# Minibinder design against a Neisseria DUF2513 domain-containing protein

A tryptophan near the N-terminus of the target, a DUF2513 domain-containing protein from Neisseria, marks a largely helical site rich in aromatic and aliphatic side chains. The starting design, a 71-residue minibinder, lays two helices against it.

Target sequence: MKRGWDLIREILTALEEADGTDVRLMAKDFPDWPSESVSYHLWLLIQSGLIVGRCNHDMPRKGFQCYGVCMTWTGQEFLAAVRSDTAWKKIKTLLKNKAVDLSYESIKSAALEALKSSF

Starting binder: DKIAELRAIVSFLMLLKYEIIHNLRVEPEEYSEKELREKREAKRALEEAIAILRAITARLERERAAREGGN

Structure prediction before any mutation:
Amino acid sequence: MKRGWDLIREILTALEEADGTDVRLMAKDFPDWPSESVSYHLWLLIQSGLIVGRCNHDMPRKGFQCYGVCMTWTGQEFLAAVRSDTAWKKIKTLLKNKAVDLSYESIKSAALEALKSSF
Amino acid sequence: DKIAELRAIVSFLMLLKYEIIHNLRVEPEEYSEKELREKREAKRALEEAIAILRAITARLERERAAREGGN
Repeated sequence: MKRGWDLIREILTALEEADGTDVRLMAKDFPDWPSESVSYHLWLLIQSGLIVGRCNHDMPRKGFQCYGVCMTWTGQEFLAAVRSDTAWKKIKTLLKNKAVDLSYESIKSAALEALKSSF
Repeated sequence: DKIAELRAIVSFLMLLKYEIIHNLRVEPEEYSEKELREKREAKRALEEAIAILRAITARLERERAAREGGN
């Protein structure tokens, strides 16, 4: 998943550029990436509430296909944050300081540190 | 904008959570029992962090609206 962050930005950027058109973006629109990987990332973005779109199955599997229509408002905020040095650097710093793993304690600590910086 | 930063962090955690959901459902045979346990623990931790951050974000949104006179 960490290697897919560039693809997430490409998909969101492409949907931003296609705003106001009837274009449905799908795997064929990202030829520099494996089709299965694009469909998987489209599914992630749909499930996470960052884009509007559809998939032919509720979960990734063989023959999985998705398309994206547009970003949600949350998706637009996320794209802005990923482009911003301030917010994205804070997130990366928290993960780096916790040895960049998905252990329960590392994630809980990152969330608690985010809480402290909000107060 | 602190609220926008919190929303971006929640979105990032949601992406990580759905990656784990996918890996557990589609490719469970690729992982040892220890790795499966670690992934389930990480998913639970992400769910907790997301819930906490959403609660704080909602409180800050209400406080901002009250200060700005937004109904």

All structures and binding effects described here are computed, not measured. Each variant is made from the best design so far and compared with it. Replaced residues belong to the binder, and the partners they touch belong to the target.

## 1. Leu46→Ile

Leu46, in the binder's second helix, rests against the target's Ile107. Following Leu46→Ile, the complex is predicted to be more stable, and the replacement is kept.

Isoleucine has the same partner, so local contacts do not explain the gain. A small shift in seating may, since the binder's Leu16 and Glu19 now reach the target's Arg3 while a few contacts elsewhere lapse.

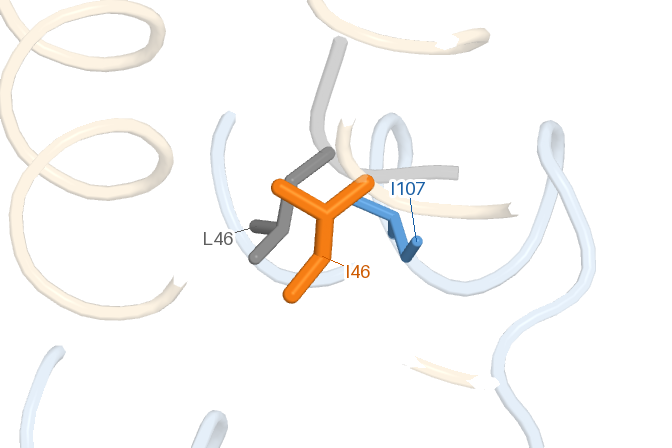
Leu46→Ile beside Ile107, with the old side chain in gray, the new one in orange and target residues in blue. Dashes in these pictures mark polar contacts in a single prediction; the text follows the consensus of the predictions, so the two can differ.

## 2. Phe12→Leu and Ile52→Val

Phe12, in the first helix, lies among the target's Trp5, Trp88, Ile91 and Leu95, while Ile52, in the second, touches Tyr104. The predicted binding verdict is steady, and neither replacement is adopted.

Leu12 trades Leu95 for Phe78, and Val52 has no lasting partner. The hydrophobic pocket around position 12 appears not to require a ring.

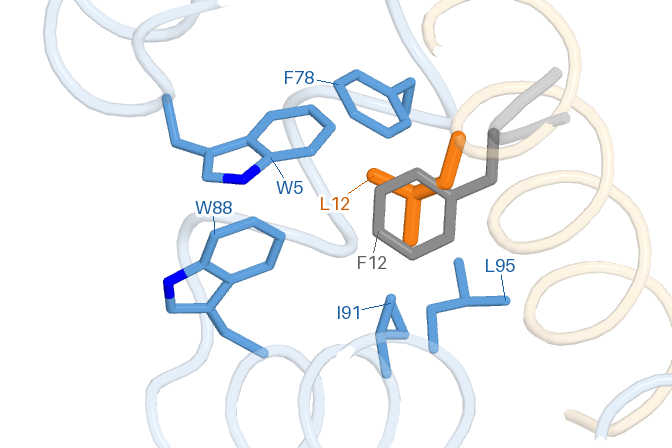
Phe12→Leu with the target's Trp5, Phe78, Trp88, Ile91 and Leu95.

## 3. Phe12→Val and Leu53→Met

Phe12 occupies that same pocket, and Leu53, in the second helix, has no stable target contact. With both replaced, recognition of the target is expected to improve, and the pair is carried forward.

Val12 meets Trp5, Phe78 and Leu95, and Met53 reaches Ala111. A smaller residue at 12 may let the helix settle, but methionine's added contact could equally be responsible.

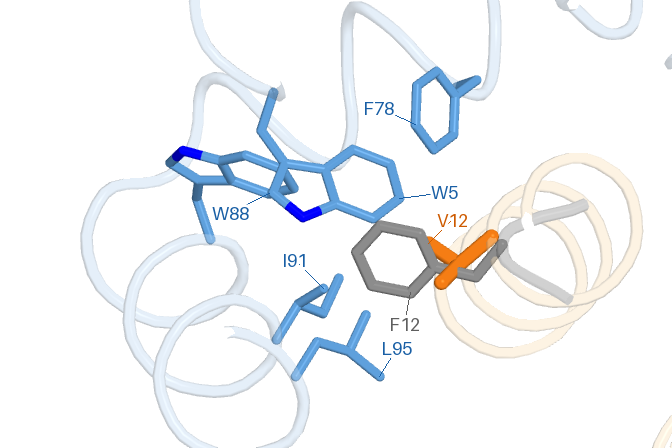
Phe12→Val with the target's Trp5, Phe78, Trp88, Ile91 and Leu95.

## 4. Leu13→Phe and Met53→Leu

Leu13 only grazes the target's Ile107, and Met53 leans on Ala111. After these replacements, the modelled complex is more stable, and both are retained.

Phe13 covers Ile107 and Ala111, while the restored Leu53 finds Leu115. Alanine's small side chain plausibly leaves room for a ring, although the two effects are not separated.

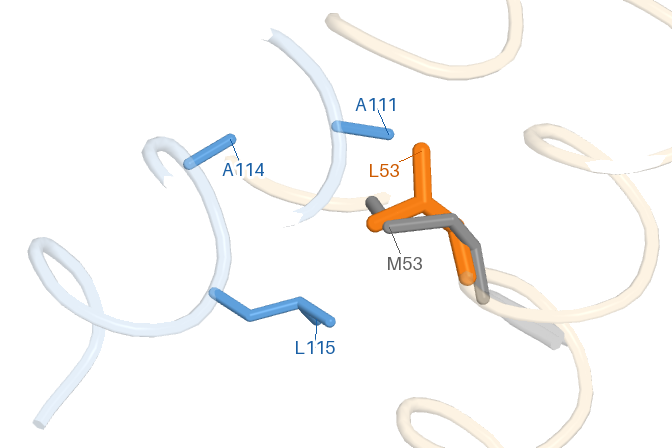
Met53→Leu near the target's Ala111, Ala114 and Leu115.

## 5. Ala4→Tyr, His22→Val and Glu27→Phe

Ala4 touches the target's Glu77, and His22 sits against Tyr40, Trp43 and Pro60. Glu27, in the binder's loop, hydrogen-bonds to the backbone of Met1. Predicted binding worsens, so the set is dropped.

Tyr4 adds backbone hydrogen bonds to Ala80 and Ala81, Val22 keeps histidine's partners, and Phe27 merely rests on Met1. Losing the ring at 22 or the polar bond at 27 may outweigh the additions.

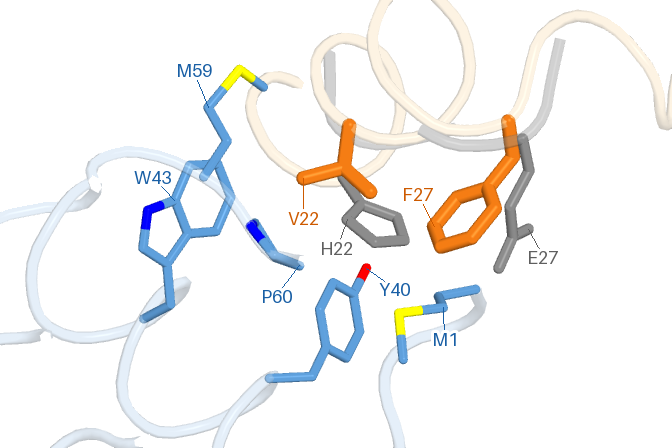
His22→Val and Glu27→Phe with the target's Met1, Tyr40, Trp43, Met59 and Pro60.

## 6. Leu6→His, Leu16→Glu and Ala42→Phe

Leu6 brushes the target's Ala114, Leu115 and Ser118, Leu16 lies along Arg3, and Ala42 touches Leu102. With these replacements, recognition is predicted to deteriorate, and none is kept.

His6 has no lasting contact, Glu16 forms a salt bridge with Arg3, and Phe42 spreads over Leu102, Ser103, Tyr104 and Ile107. A charge near the hydrophobic core or crowding at 42 could cost more than these contacts return.

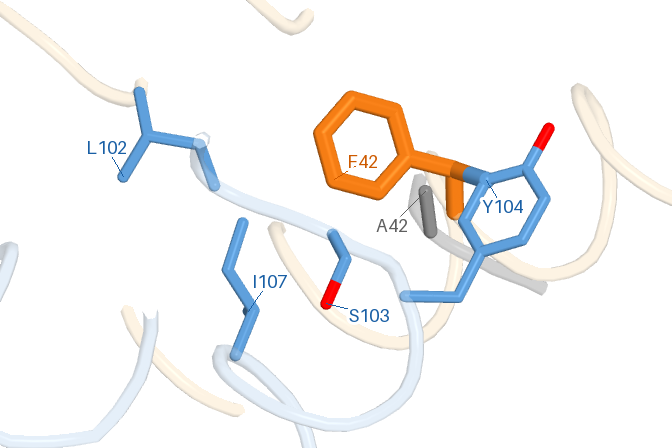
Ala42→Phe with the target's Leu102, Ser103, Tyr104 and Ile107.

## 7. Tyr18→Thr and Glu48→Gln

Tyr18 lies against the target's Trp43 and Gln47, while Glu48 touches and hydrogen-bonds to Tyr104. Following the two replacements, the computed complex is far less stable, and the variant is discarded.

Thr18 keeps tyrosine's partners and adds Leu44 and a hydrogen bond to Ser48. Gln48 disengages, and the binder's Leu15 loses its backbone bond to Ser48. Threonine offers tryptophan less surface and glutamine is a weaker acceptor than glutamate, so either could contribute.

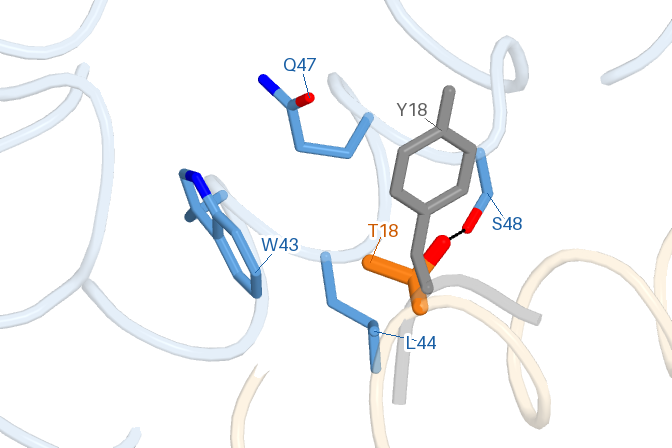
Tyr18→Thr with the target's Trp43, Leu44, Gln47 and Ser48.

## 8. Leu6→Ala and Arg59→Ile

Leu6 lightly contacts the target's Ala114, Leu115 and Ser118, and Arg59 skims Phe119. Modelled binding holds steady, and the best design so far stands.

Ala6 just reaches Ser118, and Ile59 has no regular partner. Both positions seem peripheral.

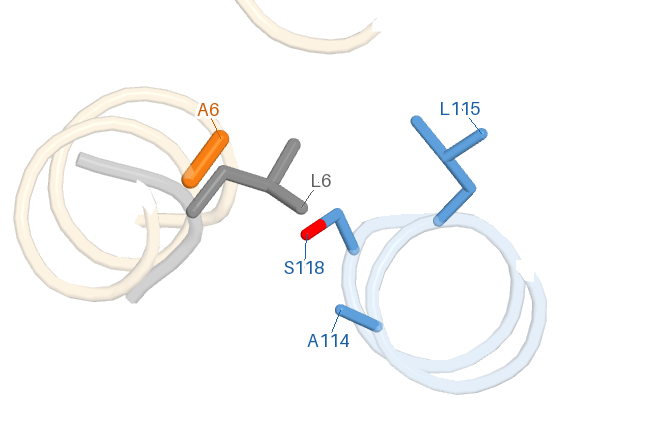
Leu6→Ala near the target's Ala114, Leu115 and Ser118.

## 9. Glu38→Ala and Ala42→Thr

Both second-helix residues face the target's Leu102, Glu38 loosely and Ala42 more closely. With the pair replaced, recognition is expected to continue essentially unaltered, and neither change is taken up.

Neither new side chain holds a contact, suggesting that these touches on the target's loop contribute little.

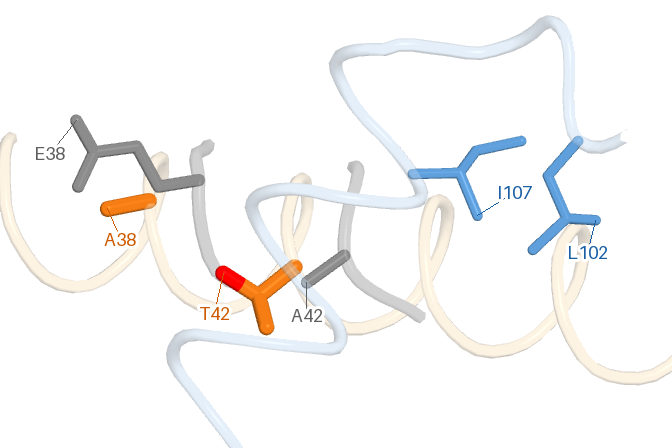
Ala42→Thr and Glu38→Ala near the target's Leu102 and Ile107.

## 10. Phe13→Leu, Leu16→Pro and Ala49→Val

Phe13 covers the target's Ile107 and Ala111, Leu16 touches Arg3, and Ala49 is marginally in reach of Ala111. After these replacements, the complex is predicted to be much less stable, and all are rejected.

The binder cannot be placed reliably, so its new contacts are unknown. Proline within the first helix is a likely culprit because it breaks backbone hydrogen bonding, though the other changes may add to the damage.

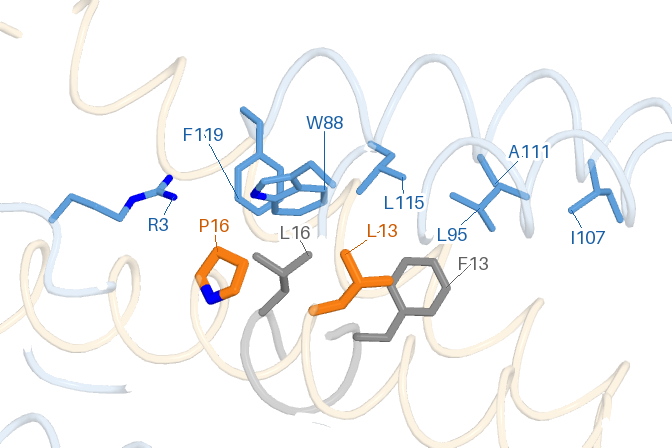
Phe13→Leu and Leu16→Pro with target residues including Arg3, Ile107 and Ala111.

## 11. Ala8→Val and Phe13→Ile

Ala8 sits loosely by the target's Phe78, Ala81 and Ile91, and Phe13 spans Ile107 and Ala111. The computed verdict is sharply worsened binding, so the pair is set aside.

Val8 presses on Phe78 and Ala81, while Ile13 reaches only Ile107. The binder's Val12 loses Phe78, and its Leu53 loses Leu115. Extra bulk at 8 may wedge the helix away, or isoleucine may underfill the ring's space.

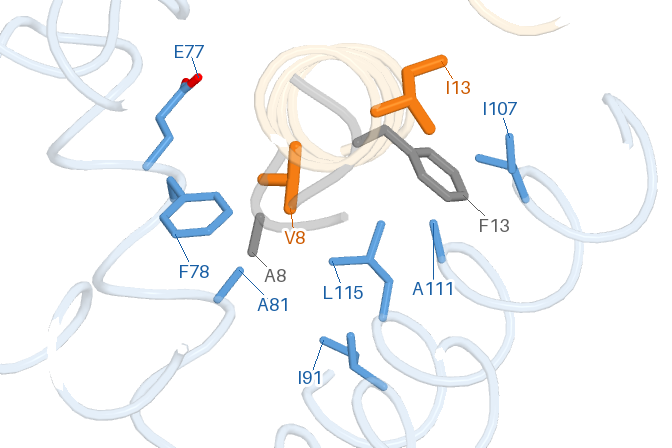
Ala8→Val and Phe13→Ile with target residues including Phe78, Ala81, Ile107 and Ala111.

## 12. Lys2→Arg, Ala45→Gly and Ile46→Phe

The binder's Lys2 hydrogen-bonds to the backbone of the target's Ser117. Ala45 touches Tyr104 and Ile107, and Ile46 touches Ile107. With these replacements, recognition is predicted to improve, and all three are carried forward.

Arg2 lies against Ser118, Gly45 retains only faint contact, and Phe46 bridges Leu102 and Ile107. The binder's Glu48 also gains a salt bridge with Lys108. Broader hydrophobic coverage, perhaps accommodated by the neighbouring glycine, is one plausible explanation.

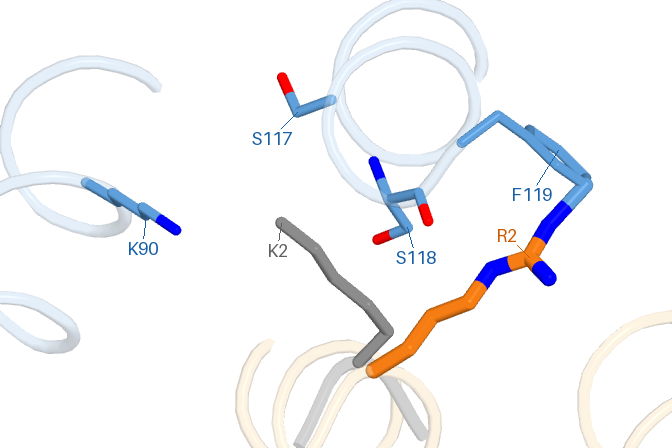
Lys2→Arg near the target's Lys90, Ser117, Ser118 and Phe119.

## 13. Glu19→Pro

Glu19 touches the target's Lys2 and holds Arg3 through a salt bridge and a hydrogen bond to its backbone. Following Glu19→Pro, the modelled complex is less stable, so glutamate stays.

Pro19 contacts Leu44 instead, and the binder's Asn23 loses its bond to the Met1 backbone. The grip on the target's basic N-terminus probably matters, and proline may also strain the helix.

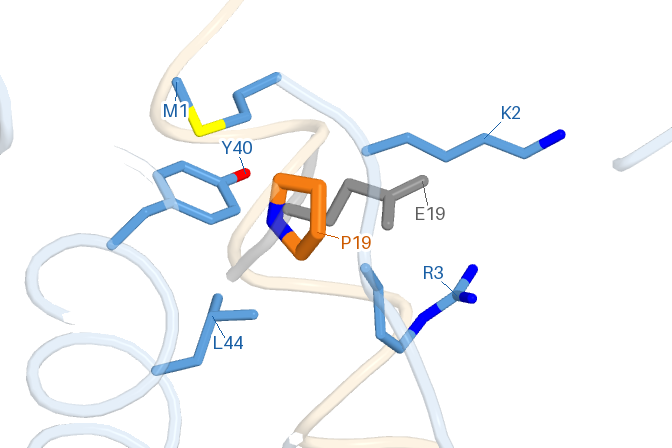
Glu19→Pro with the target's Met1, Lys2, Arg3, Tyr40 and Leu44.

## 14. Leu15→Phe and Glu48→Gln

Leu15 nestles among the target's Trp5, Ile8, Leu44, Ser48, Leu50 and Phe78. The binder's Glu48 hydrogen-bonds to Tyr104 and pairs with Lys108. Predicted binding worsens greatly, and the variant is abandoned.

No trustworthy binding arrangement emerges. Phenylalanine may overfill a snug pocket, but Glu48→Gln also features in the large drop of variant 7, so the blame cannot be assigned.

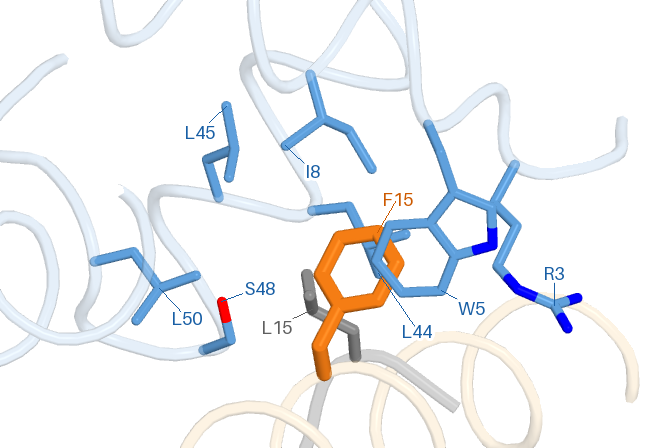
Leu15→Phe with target residues including Trp5, Ile8, Leu44, Ser48 and Leu50.

## 15. Arg2→Tyr and Gly45→Asn

Arg2 rests on the target's Ser118, and Gly45 lies just within reach of Tyr104 and Ile107. With both replaced, recognition is expected to deteriorate, and neither change survives.

Tyr2 moves to Ala114 and bonds to its backbone, while Asn45 meets Tyr104. The binder's Glu48 loses Lys108 and its Leu6 loses Leu115, hinting that the new side chains shift the helices.

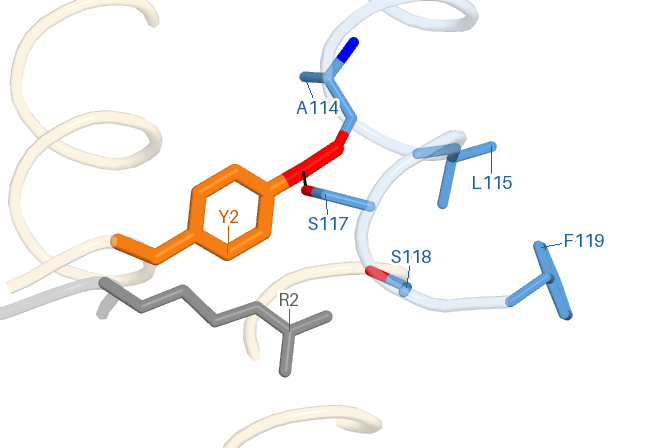
Arg2→Tyr near the target's Ala114, Leu115, Ser117, Ser118 and Phe119.

## 16. Ile56→Val

Ile56, late in the second helix, touches the target's Leu115. After Ile56→Val, the computed complex is about equally stable, and isoleucine remains.

Valine still reaches Leu115. The salt bridge from the binder's Glu48 to Lys108 disappears, which suggests it is dispensable and unlikely to explain the previous variant's decline alone.

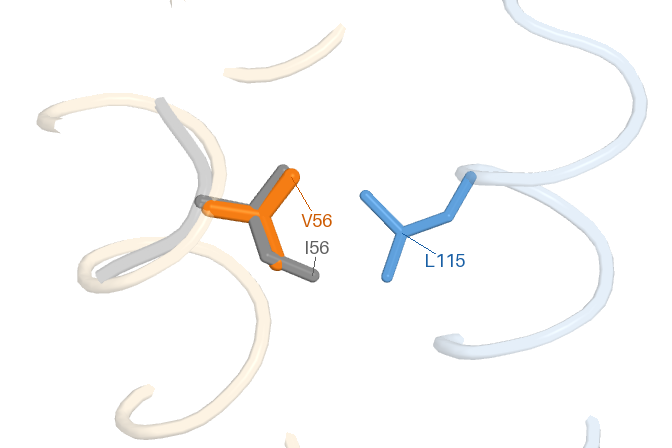
Ile56→Val beside the target's Leu115.

## 17. His22→Tyr and Arg25→Glu

His22 contacts the target's Tyr40, Trp43 and Pro60, while Arg25 touches Met59 and forms a salt bridge with Asp58. The predicted binding verdict is improved, and both replacements are adopted.

Tyr22 keeps histidine's partners and adds Met1, and the binder's Val26 now meets Pro60. Glu25 retains Met59 but gives up the salt bridge. A larger ring plausibly suits this aromatic patch, though its effect is not isolated.

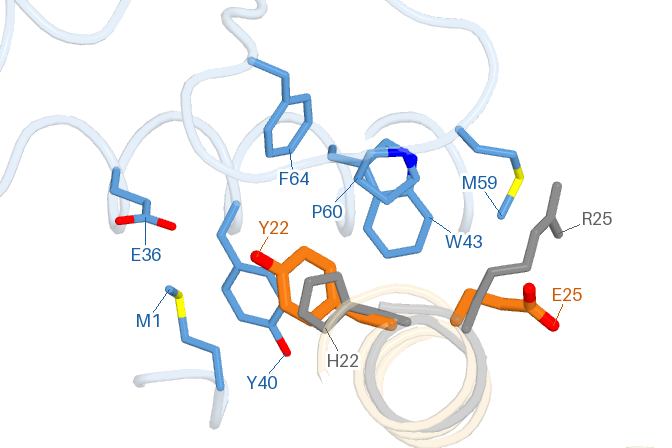
His22→Tyr and Arg25→Glu with target residues including Met1, Tyr40, Trp43, Met59 and Pro60.

## 18. Glu19→Ala and Ala42→Val

Glu19 engages the target's Lys2 and Arg3, and Ala42 touches Leu102. With these replacements, modelled recognition deteriorates, so neither is kept.

Val42 adds Ser103 and Ile107, but Ala19 only skims Met1, Tyr40 and Leu44. The binder's Leu16, Tyr22 and Asn23 also lose contacts with the target's N-terminus. Since alanine suits helices, this result and Glu19→Pro together point to the missing carboxylate, although Val42 may share the cost.

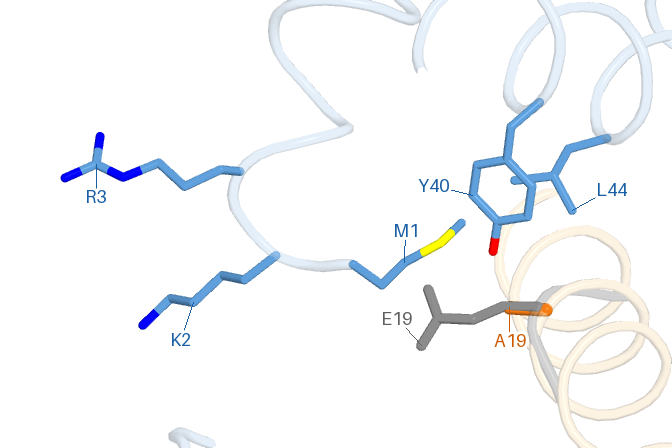
Glu19→Ala with the target's Met1, Lys2, Arg3, Tyr40 and Leu44.

## The final design and what the target favors

Variant 17 is the best overall, with a confidently modelled interface and far better predicted binding than the start. It carries Lys2→Arg, Phe12→Val, Leu13→Phe, His22→Tyr, Arg25→Glu, Ala45→Gly and Leu46→Phe.

Final binder: DRIAELRAIVSVFMLLKYEIIYNLEVEPEEYSEKELREKREAKRGFEEAIAILRAITARLERERAAREGGN

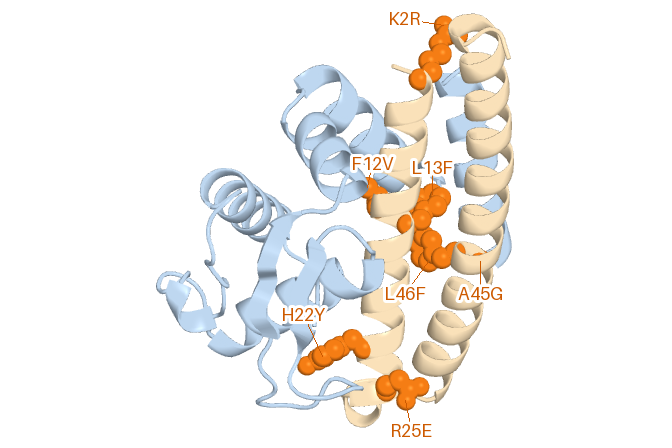
The whole final complex, with the target in pale blue, the binder in pale orange and side chains that differ from the start as orange spheres.

The predictions favor a first helix with modest aliphatic side chains at its centre: the binder's Val12 and Leu15 against the target's Trp5 and Phe78, with a small Ala8 nearby. Rings are favored around them, with Phe13 over Ala111 and Tyr18 and Tyr22 at Trp43. On the binder's second helix, Phe46, Leu53 and Ile56 cover the hydrophobic strip from the target's Leu102 to Phe119.

The favored polar anchors are the binder's Glu19, facing Arg3, and less certainly Glu48, facing Tyr104. Binder positions 6, 38, 52 and 59 appear to tolerate some change. The predictions argue against proline in the first helix, removal of either anchoring glutamate, and added bulk at 8, 15 or 42, though most of this evidence comes from combined replacements.